Antibody mutations at the surface of a Nocardioides DUF1579 protein

The target, a DUF1579 domain-containing protein from Nocardioides: MVDLTALPPGLYRGTVSGEESGDCQCRIEVRRLTEHALSLDYEAVGLDGLQHVEHTIVTSSALHVTAGEFPDVVTFRMSATGQYVADGAPFPMEIHAGWDGGSLTWAWHWAVPGEDLREKSRATTRPVR

The starting antibody Fv: VH: QVQLQESGPGLVKPSETLSLTCTVSGFSVSKNDKHWVRQAPGKGLEWLGVISETEKTTYNTPFTSRLTISVDTSKNQFSLKLSSVTAADTAVYYCARSKFLTIIHWGQGTLVTVSS VL: EIVLTQSPDFQSVTPKEKVTITCRASQSVGYLLHWYQQKPDQSPKLLIKHASILASGIPSRFSGSGSGTDFTLTINSLEAEDAATYYCQQYYEYPYTFGQGTKLEIK

Structure prediction before any mutation:
Amino acid sequence: MVDLTALPPGLYRGTVSGEESGDCQCRIEVRRLTEHALSLDYEAVGLDGLQHVEHTIVTSSALHVTAGEFPDVVTFRMSATGQYVADGAPFPMEIHAGWDGGSLTWAWHWAVPGEDLREKSRATTRPVR
Amino acid sequence: QVQLQESGPGLVKPSETLSLTCTVSGFSVSKNDKHWVRQAPGKGLEWLGVISETEKTTYNTPFTSRLTISVDTSKNQFSLKLSSVTAADTAVYYCARSKFLTIIHWGQGTLVTVSS
Amino acid sequence: EIVLTQSPDFQSVTPKEKVTITCRASQSVGYLLHWYQQKPDQSPKLLIKHASILASGIPSRFSGSGSGTDFTLTINSLEAEDAATYYCQQYYEYPYTFGQGTKLEIK
Repeated sequence: MVDLTALPPGLYRGTVSGEESGDCQCRIEVRRLTEHALSLDYEAVGLDGLQHVEHTIVTSSALHVTAGEFPDVVTFRMSATGQYVADGAPFPMEIHAGWDGGSLTWAWHWAVPGEDLREKSRATTRPVR
Repeated sequence: QVQLQESGPGLVKPSETLSLTCTVSGFSVSKNDKHWVRQAPGKGLEWLGVISETEKTTYNTPFTSRLTISVDTSKNQFSLKLSSVTAADTAVYYCARSKFLTIIHWGQGTLVTVSS
Repeated sequence: EIVLTQSPDFQSVTPKEKVTITCRASQSVGYLLHWYQQKPDQSPKLLIKHASILASGIPSRFSGSGSGTDFTLTINSLEAEDAATYYCQQYYEYPYTFGQGTKLEIK
């Protein structure tokens, strides 16, 4: 079970793979907001410049995400099997996040309703410093 | 940049098979969802079907028995075959690419006329 | 399948006027609706995504609103170059469907 509220604050850098992001550099800024919450600010930059931006408030049990693809905030809640599952979204979405003390992974899974969820992108990053 | 280009015969005889190819550049044809959409002269847009990045196909209901969409990764192309055509299949045919459930890149379209 | 019904089918408009186009879905699609612009002899162009988000490069005079079954495309201060046919499209489920189109002409 991952606890993202234990992420060290700071800049994380790496790459993102998958159809939605292409060949991109990934930058994630983690900031402590309160003793119970972090912000996680995600950018993917490709050959044609900025490709994708997300802003997430991380709590012990939820991710509150805004991105260019959403008109409103989407809340993802931790499931019993360890992924964050979109709550109240019009189609199925999950965020699969991992932290092993040295590498932060951030993967989007989604599908059109009636299709099986699949990984659409995966960022793999490490703290800088 | 991403580009899509339709190619194929502009004239097809009734009862034959309409065959079109979409050549893509700026992305691998194995990525994203690839769509075919058509537009009869003076009419609206009609979605024909899609082939996913896992090569799963979904076709609009009237076309399920006649339509085949396929991918050729070695040529960076995807294709459409529509069998048993009639004059009602006369249309401009577009290939298209979607990202995150949004069709954003369209080919320029190719007119196919079904006539004896 | 989900039927999208646009209104009006056709409208002749004066430059600088505000234009409103509606799209009604036969069932709720949430915010899973796009708007496309198609000029004569051109491919469709994405205009509004996810009901309300302007696509890249689209002028701010265009806006979209609505959710569920009722959606609106608004053009504030119409320009001559906005003469085109406008389509709504749902992506809630396959098969994807389009509205029948709304043709705008300049007086």

The target site combines a hydrophobic patch (Phe70, Pro71, Pro90, Phe91, Met93, Trp110, Val112, Pro113) with charged residues including Glu20, Glu69, Glu115, Arg118 and Lys120. Most of it lies in loops. Numbering is sequential along each chain.

All structures and binding changes here are computed, not measured. Each variant is compared with the parent, the best design so far.

Problem: Is heavy-chain Phe100 to Asn, with light-chain His50 to Tyr, expected to enhance or reduce affinity?

Solution: It is expected to reduce it greatly, and the parent stays. In the parent, Phe100 in CDR-H3 nestles against target Glu69, Phe70, Phe91 and Trp110, while His50 in CDR-L2 hydrogen-bonds to the Glu69 backbone. The variant cannot be placed reliably. Small, polar Asn probably suits the aromatic patch poorly, but either mutation could be responsible.

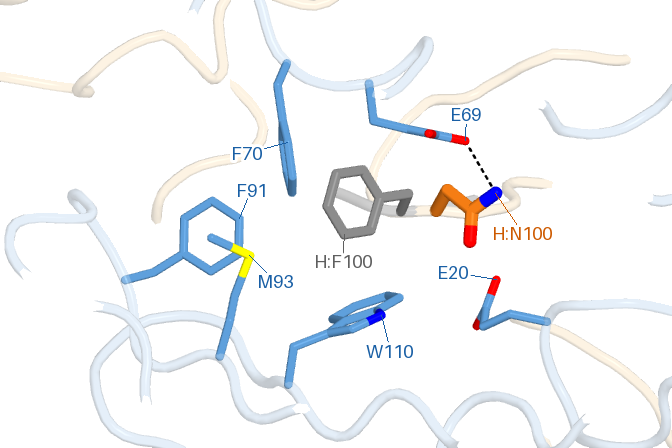
Heavy-chain Phe100 (gray) to Asn (orange), with target residues including Phe70, Phe91 and Trp110 in blue. In every panel, a dashed line is a polar contact in that particular model; a bond that most other predictions lack is treated as absent in the text.

Problem: Tighter or looser binding after heavy-chain Asp33 to Glu?

Solution: Tighter, by prediction, and this variant becomes the parent. Asp33 in CDR-H1 has no consistent contact, whereas Glu, one methylene longer, reaches target Val112. Heavy-chain Ser52 gains a hydrogen bond to target Glu115, and heavy-chain Lys56 trades its Glu115 salt bridge for a hydrogen bond to the target Gly114 backbone. Light-chain Tyr94 shifts from target Val112 to Pro113. The extra reach may seat this target loop better.

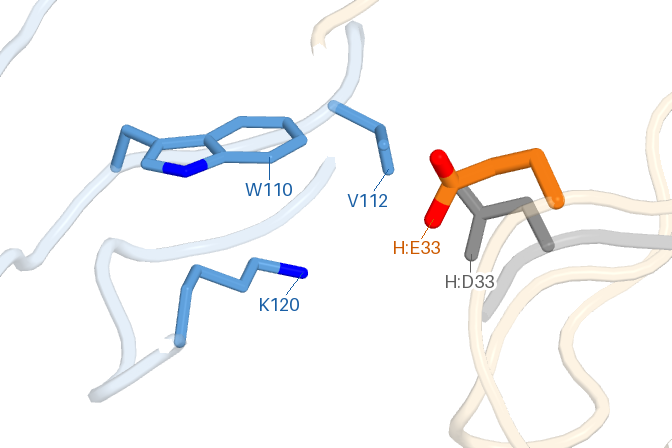
Heavy-chain Asp33 to Glu, with target Trp110, Val112 and Lys120.

Problem: In terms of binding, is light-chain Tyr94 to Phe an improvement or a regression?

Solution: Neither; it is predicted to perform on par, so Tyr stays. This CDR-L3 ring keeps its contact with target Pro113 and adds Val112. The hydroxyl seems to matter little beside these nonpolar residues.

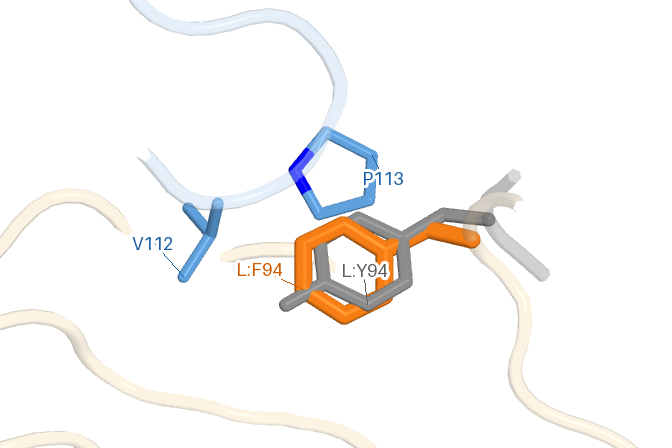
Light-chain Tyr94 to Phe, with target Val112 and Pro113.

Problem: Should light-chain Tyr31 to Asp, with light-chain Tyr96 to Pro, raise or lower affinity?

Solution: The pair is expected to lower it and is dropped. Tyr31 in CDR-L1 lies against target Pro71 and Pro90, but Asp keeps only Pro90. In CDR-L3, Pro96 loses a faint contact with target Pro113. Light-chain His50 also stops packing against target Glu69, although heavy-chain Arg97 meets target Glu20. Aromatic rings stack well on prolines, so losing Tyr31 may hurt, but Pro96 could also distort its loop.

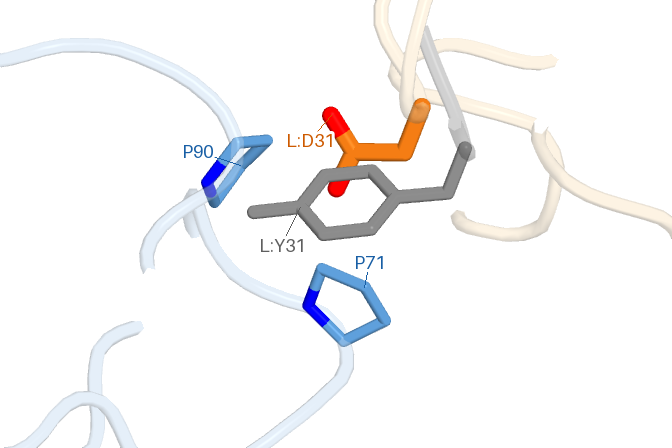
Light-chain Tyr31 to Asp, with target Pro71 and Pro90.

Problem: Does heavy-chain Glu33 to Phe tighten or loosen binding?

Solution: Modelled binding is far looser, so Glu stays. Glu33 rests against target Val112, while the Phe variant yields no dependable arrangement. A rigid ring may be too bulky here, or the negative charge may be needed.

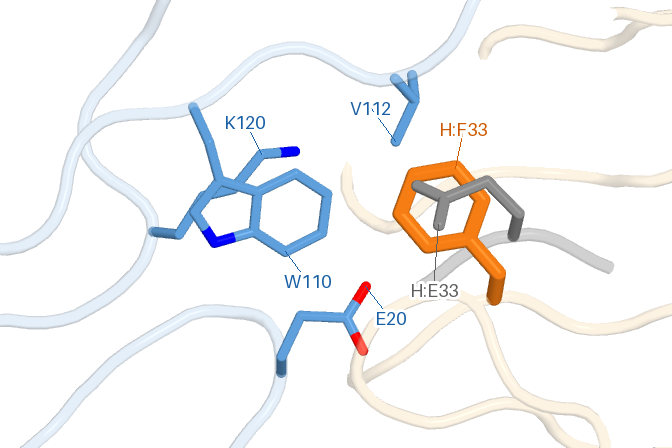
Heavy-chain Glu33 to Phe, with target Glu20, Trp110, Val112 and Lys120.

Problem: Is light-chain Lys49 to His a step forward or back from the parent?

Solution: Neither; computed binding is about the same, and Lys stays. This framework residue grazes target Gly68, and His grazes Glu69 too. Elsewhere, heavy-chain CDR-H1 gains hydrogen bonds to target Glu19 and Ser21, while CDR-H2 loses contacts with target Gly114, Glu115 and Arg118. These changes may cancel.

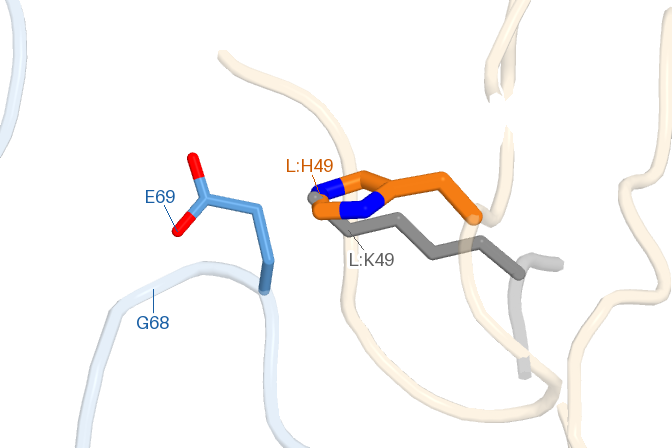
Light-chain Lys49 to His, with target Gly68 and Glu69.

Problem: Is heavy-chain Gly26 to Arg, with heavy-chain Phe100 to Pro, affinity-enhancing or affinity-reducing?

Solution: It is expected to be strongly reducing, and neither mutation is kept. In the parent, the Gly26 backbone in CDR-H1 hydrogen-bonds to target Ser21, and Phe100 sits among the target's aromatic rings. No trustworthy complex emerges for the variant. Proline removes the aromatic ring and constrains CDR-H3, a plausible cause, though Arg26 may contribute.

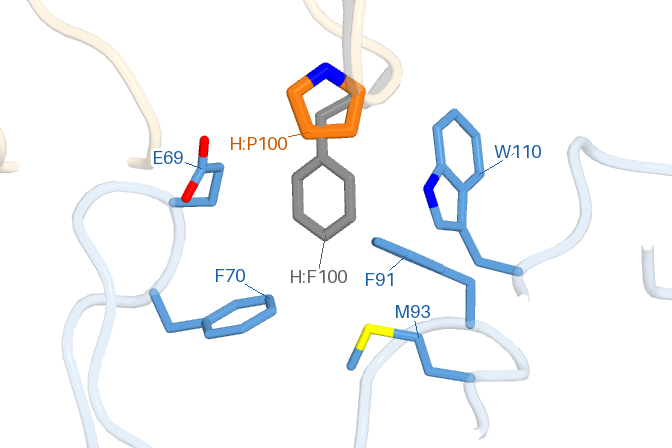
Heavy-chain Phe100 to Pro, with target Phe70, Phe91 and Trp110.

Problem: Tighter or looser binding after light-chain Leu32 to Tyr?

Solution: Looser, as predicted by the model, so Leu stays. Both side chains at this CDR-L1 position contact target Pro90 and Phe91, and Tyr adds hydrogen bonds to their backbones. However, light-chain Tyr31 loses target Pro71 and Pro90, and light-chain His50 loses its packing against target Glu69. The larger residue apparently costs its neighbours more than its hydrogen bonds return.

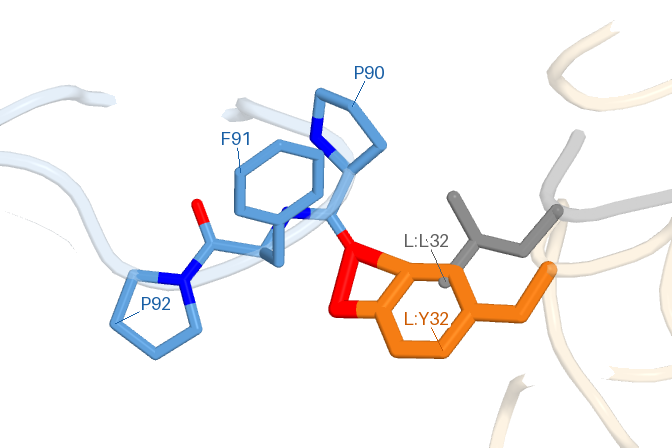
Light-chain Leu32 to Tyr, with target Pro90, Phe91 and Pro92.

Problem: For binding, is light-chain Tyr92 to Leu an improvement or a regression?

Solution: A predicted improvement, and the new parent. Tyr92 in CDR-L3 only brushes target Pro113, and Leu brushes both Pro90 and Pro113. A smaller nonpolar side chain may fit better near these prolines, but such faint contacts do not really explain the gain.

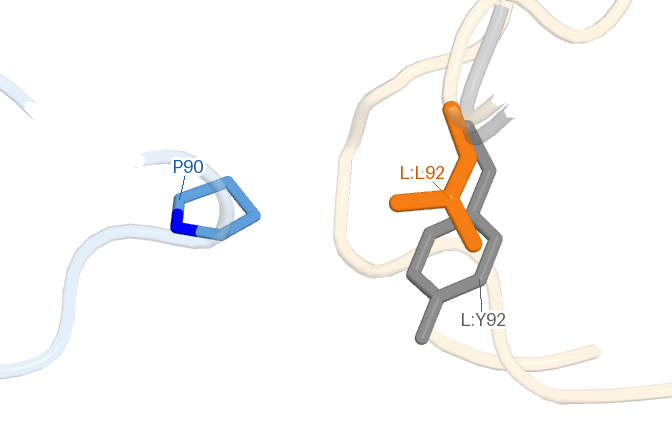
Light-chain Tyr92 to Leu, with target Pro90.

Problem: Is heavy-chain Ser52 to Tyr, with light-chain Leu32 to Phe, expected to enhance or reduce affinity?

Solution: It is expected to reduce it sharply, leaving the parent unchanged. Ser52 in CDR-H2 hydrogen-bonds to target Glu115, and Leu32 lies against target Pro90 and Phe91. With both enlarged, the antibody's placement becomes uncertain. Crowding is plausible at either position, and the effects cannot be separated.

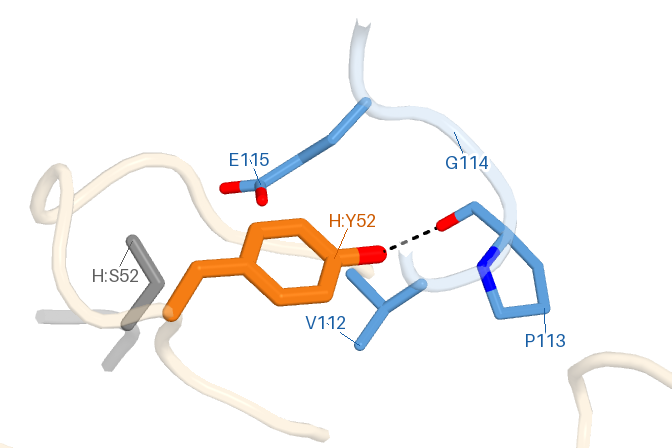
Heavy-chain Ser52 to Tyr, with target Val112, Pro113, Gly114 and Glu115.

Problem: Is binding tighter or looser with heavy-chain Leu101 to Val?

Solution: It is predicted to be looser, so Leu stays. Leu101 in CDR-H3 spans target Phe91, Trp110 and Val112, whereas Val retains only Phe91. Both are hydrophobic, which suggests that reach is what Val lacks.

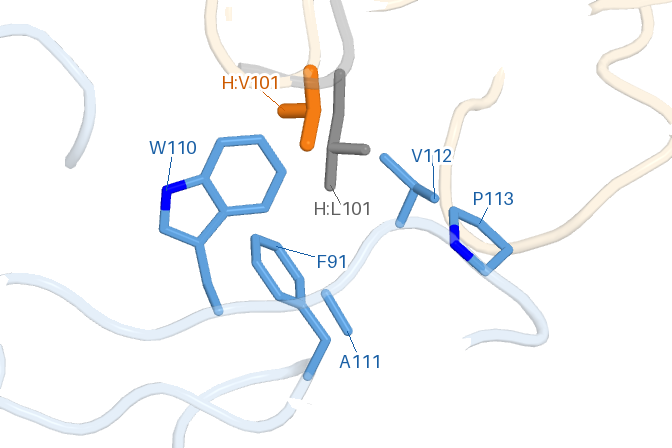
Heavy-chain Leu101 to Val, with target Phe91, Trp110 and Val112.

Problem: Does heavy-chain Leu101 to Phe improve on the parent or fall behind it?

Solution: Neither; modelled binding is on par, and Leu remains. Phe keeps target Phe91, Trp110 and Val112 and adds Pro113. Heavy-chain Arg97 gains a salt bridge to target Glu20, and heavy-chain Phe100 reaches target Met93. The added contacts bring no clear benefit, perhaps because Leu already covers the essential surface.

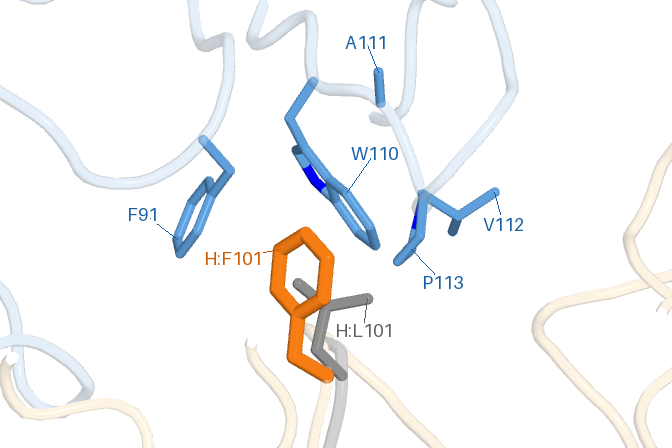
Heavy-chain Leu101 to Phe, with target Phe91, Trp110, Val112 and Pro113.

Problem: Should light-chain Gly30 to Ser, with light-chain Tyr91 to Ser, raise or lower affinity?

Solution: The pair is expected to raise it, and both mutations enter the parent. Gly30 in CDR-L1 makes no lasting contact, but Ser30 meets target Pro90. Position 91 in CDR-L3 skims target Pro113 before and after. Heavy-chain Lys99 and Phe100 gain contacts with target Glu20 and Met93, respectively. The benefit could come from the Ser30 contact, from room freed at position 91, or from both.

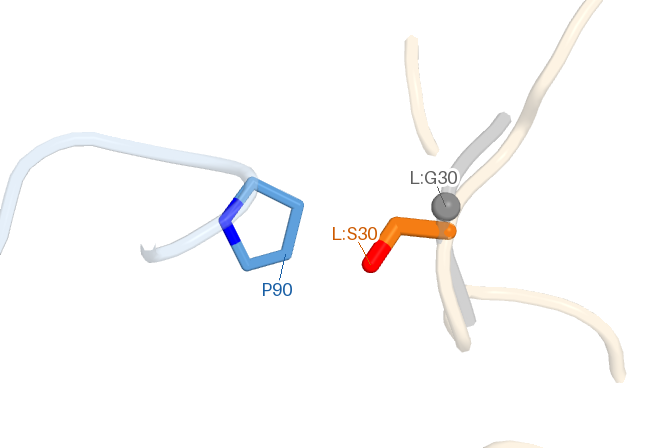
Light-chain Gly30 to Ser, with target Pro90.

Problem: Tighter or looser binding after light-chain Tyr31 to Arg?

Solution: Looser in the model, so Tyr stays. Arg keeps target Pro71 but loses Pro90, and light-chain His50 loses its hydrogen bond to the target Glu69 backbone. Like Asp earlier, this charged side chain seems unable to replace a ring that bridges the prolines.

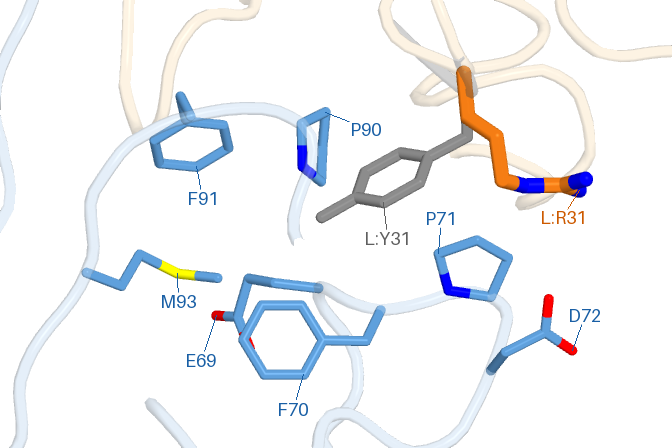
Light-chain Tyr31 to Arg, with target Glu69, Pro71 and Pro90.

The best design carries heavy-chain Asp33 to Glu and light-chain Gly30 to Ser, Tyr91 to Ser and Tyr92 to Leu. It is predicted to bind far better than the start.

Its sequence: VH: QVQLQESGPGLVKPSETLSLTCTVSGFSVSKNEKHWVRQAPGKGLEWLGVISETEKTTYNTPFTSRLTISVDTSKNQFSLKLSSVTAADTAVYYCARSKFLTIIHWGQGTLVTVSS VL: EIVLTQSPDFQSVTPKEKVTITCRASQSVSYLLHWYQQKPDQSPKLLIKHASILASGIPSRFSGSGSGTDFTLTINSLEAEDAATYYCQQSLEYPYTFGQGTKLEIK

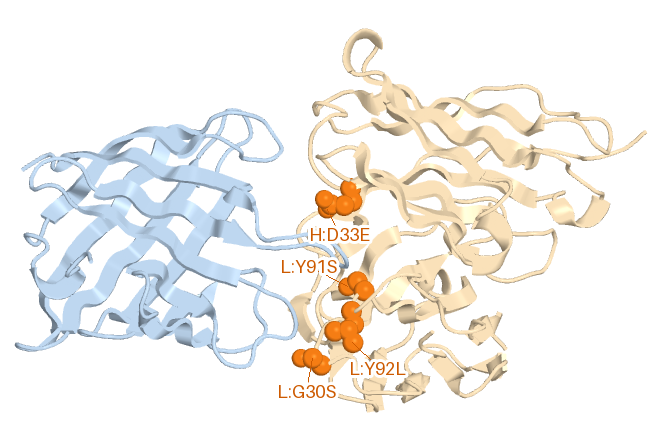
The whole final complex, with the target pale blue, the antibody pale orange and side chains that differ from the start as orange spheres.

Against this target, the predictions favor a hydrophobic centre: an aromatic ring at heavy-chain 100 against target Phe70, Phe91 and Trp110, and Leu or Phe at heavy-chain 101 to reach target Trp110 and Val112. They favor light-chain Tyr31 across target Pro71 and Pro90, with Leu beside it at light-chain 32. Light-chain 94 accepts Tyr or Phe.

Around that centre, they favor Glu at heavy-chain 33, Leu at light-chain 92 and, as a pair, serines at light-chain 30 and 91. The best model also has heavy-chain Ser52 hydrogen-bonding to target Glu115 and heavy-chain Glu53 forming salt bridges with target Arg118 and Lys120, though neither role is tested in isolation.

The predictions argue against a bulky ring at heavy-chain 33 or light-chain 32, a shorter side chain at heavy-chain 101, and a charge at light-chain 31. Paired mutations also caution against removing the ring at heavy-chain 100 or enlarging heavy-chain 52.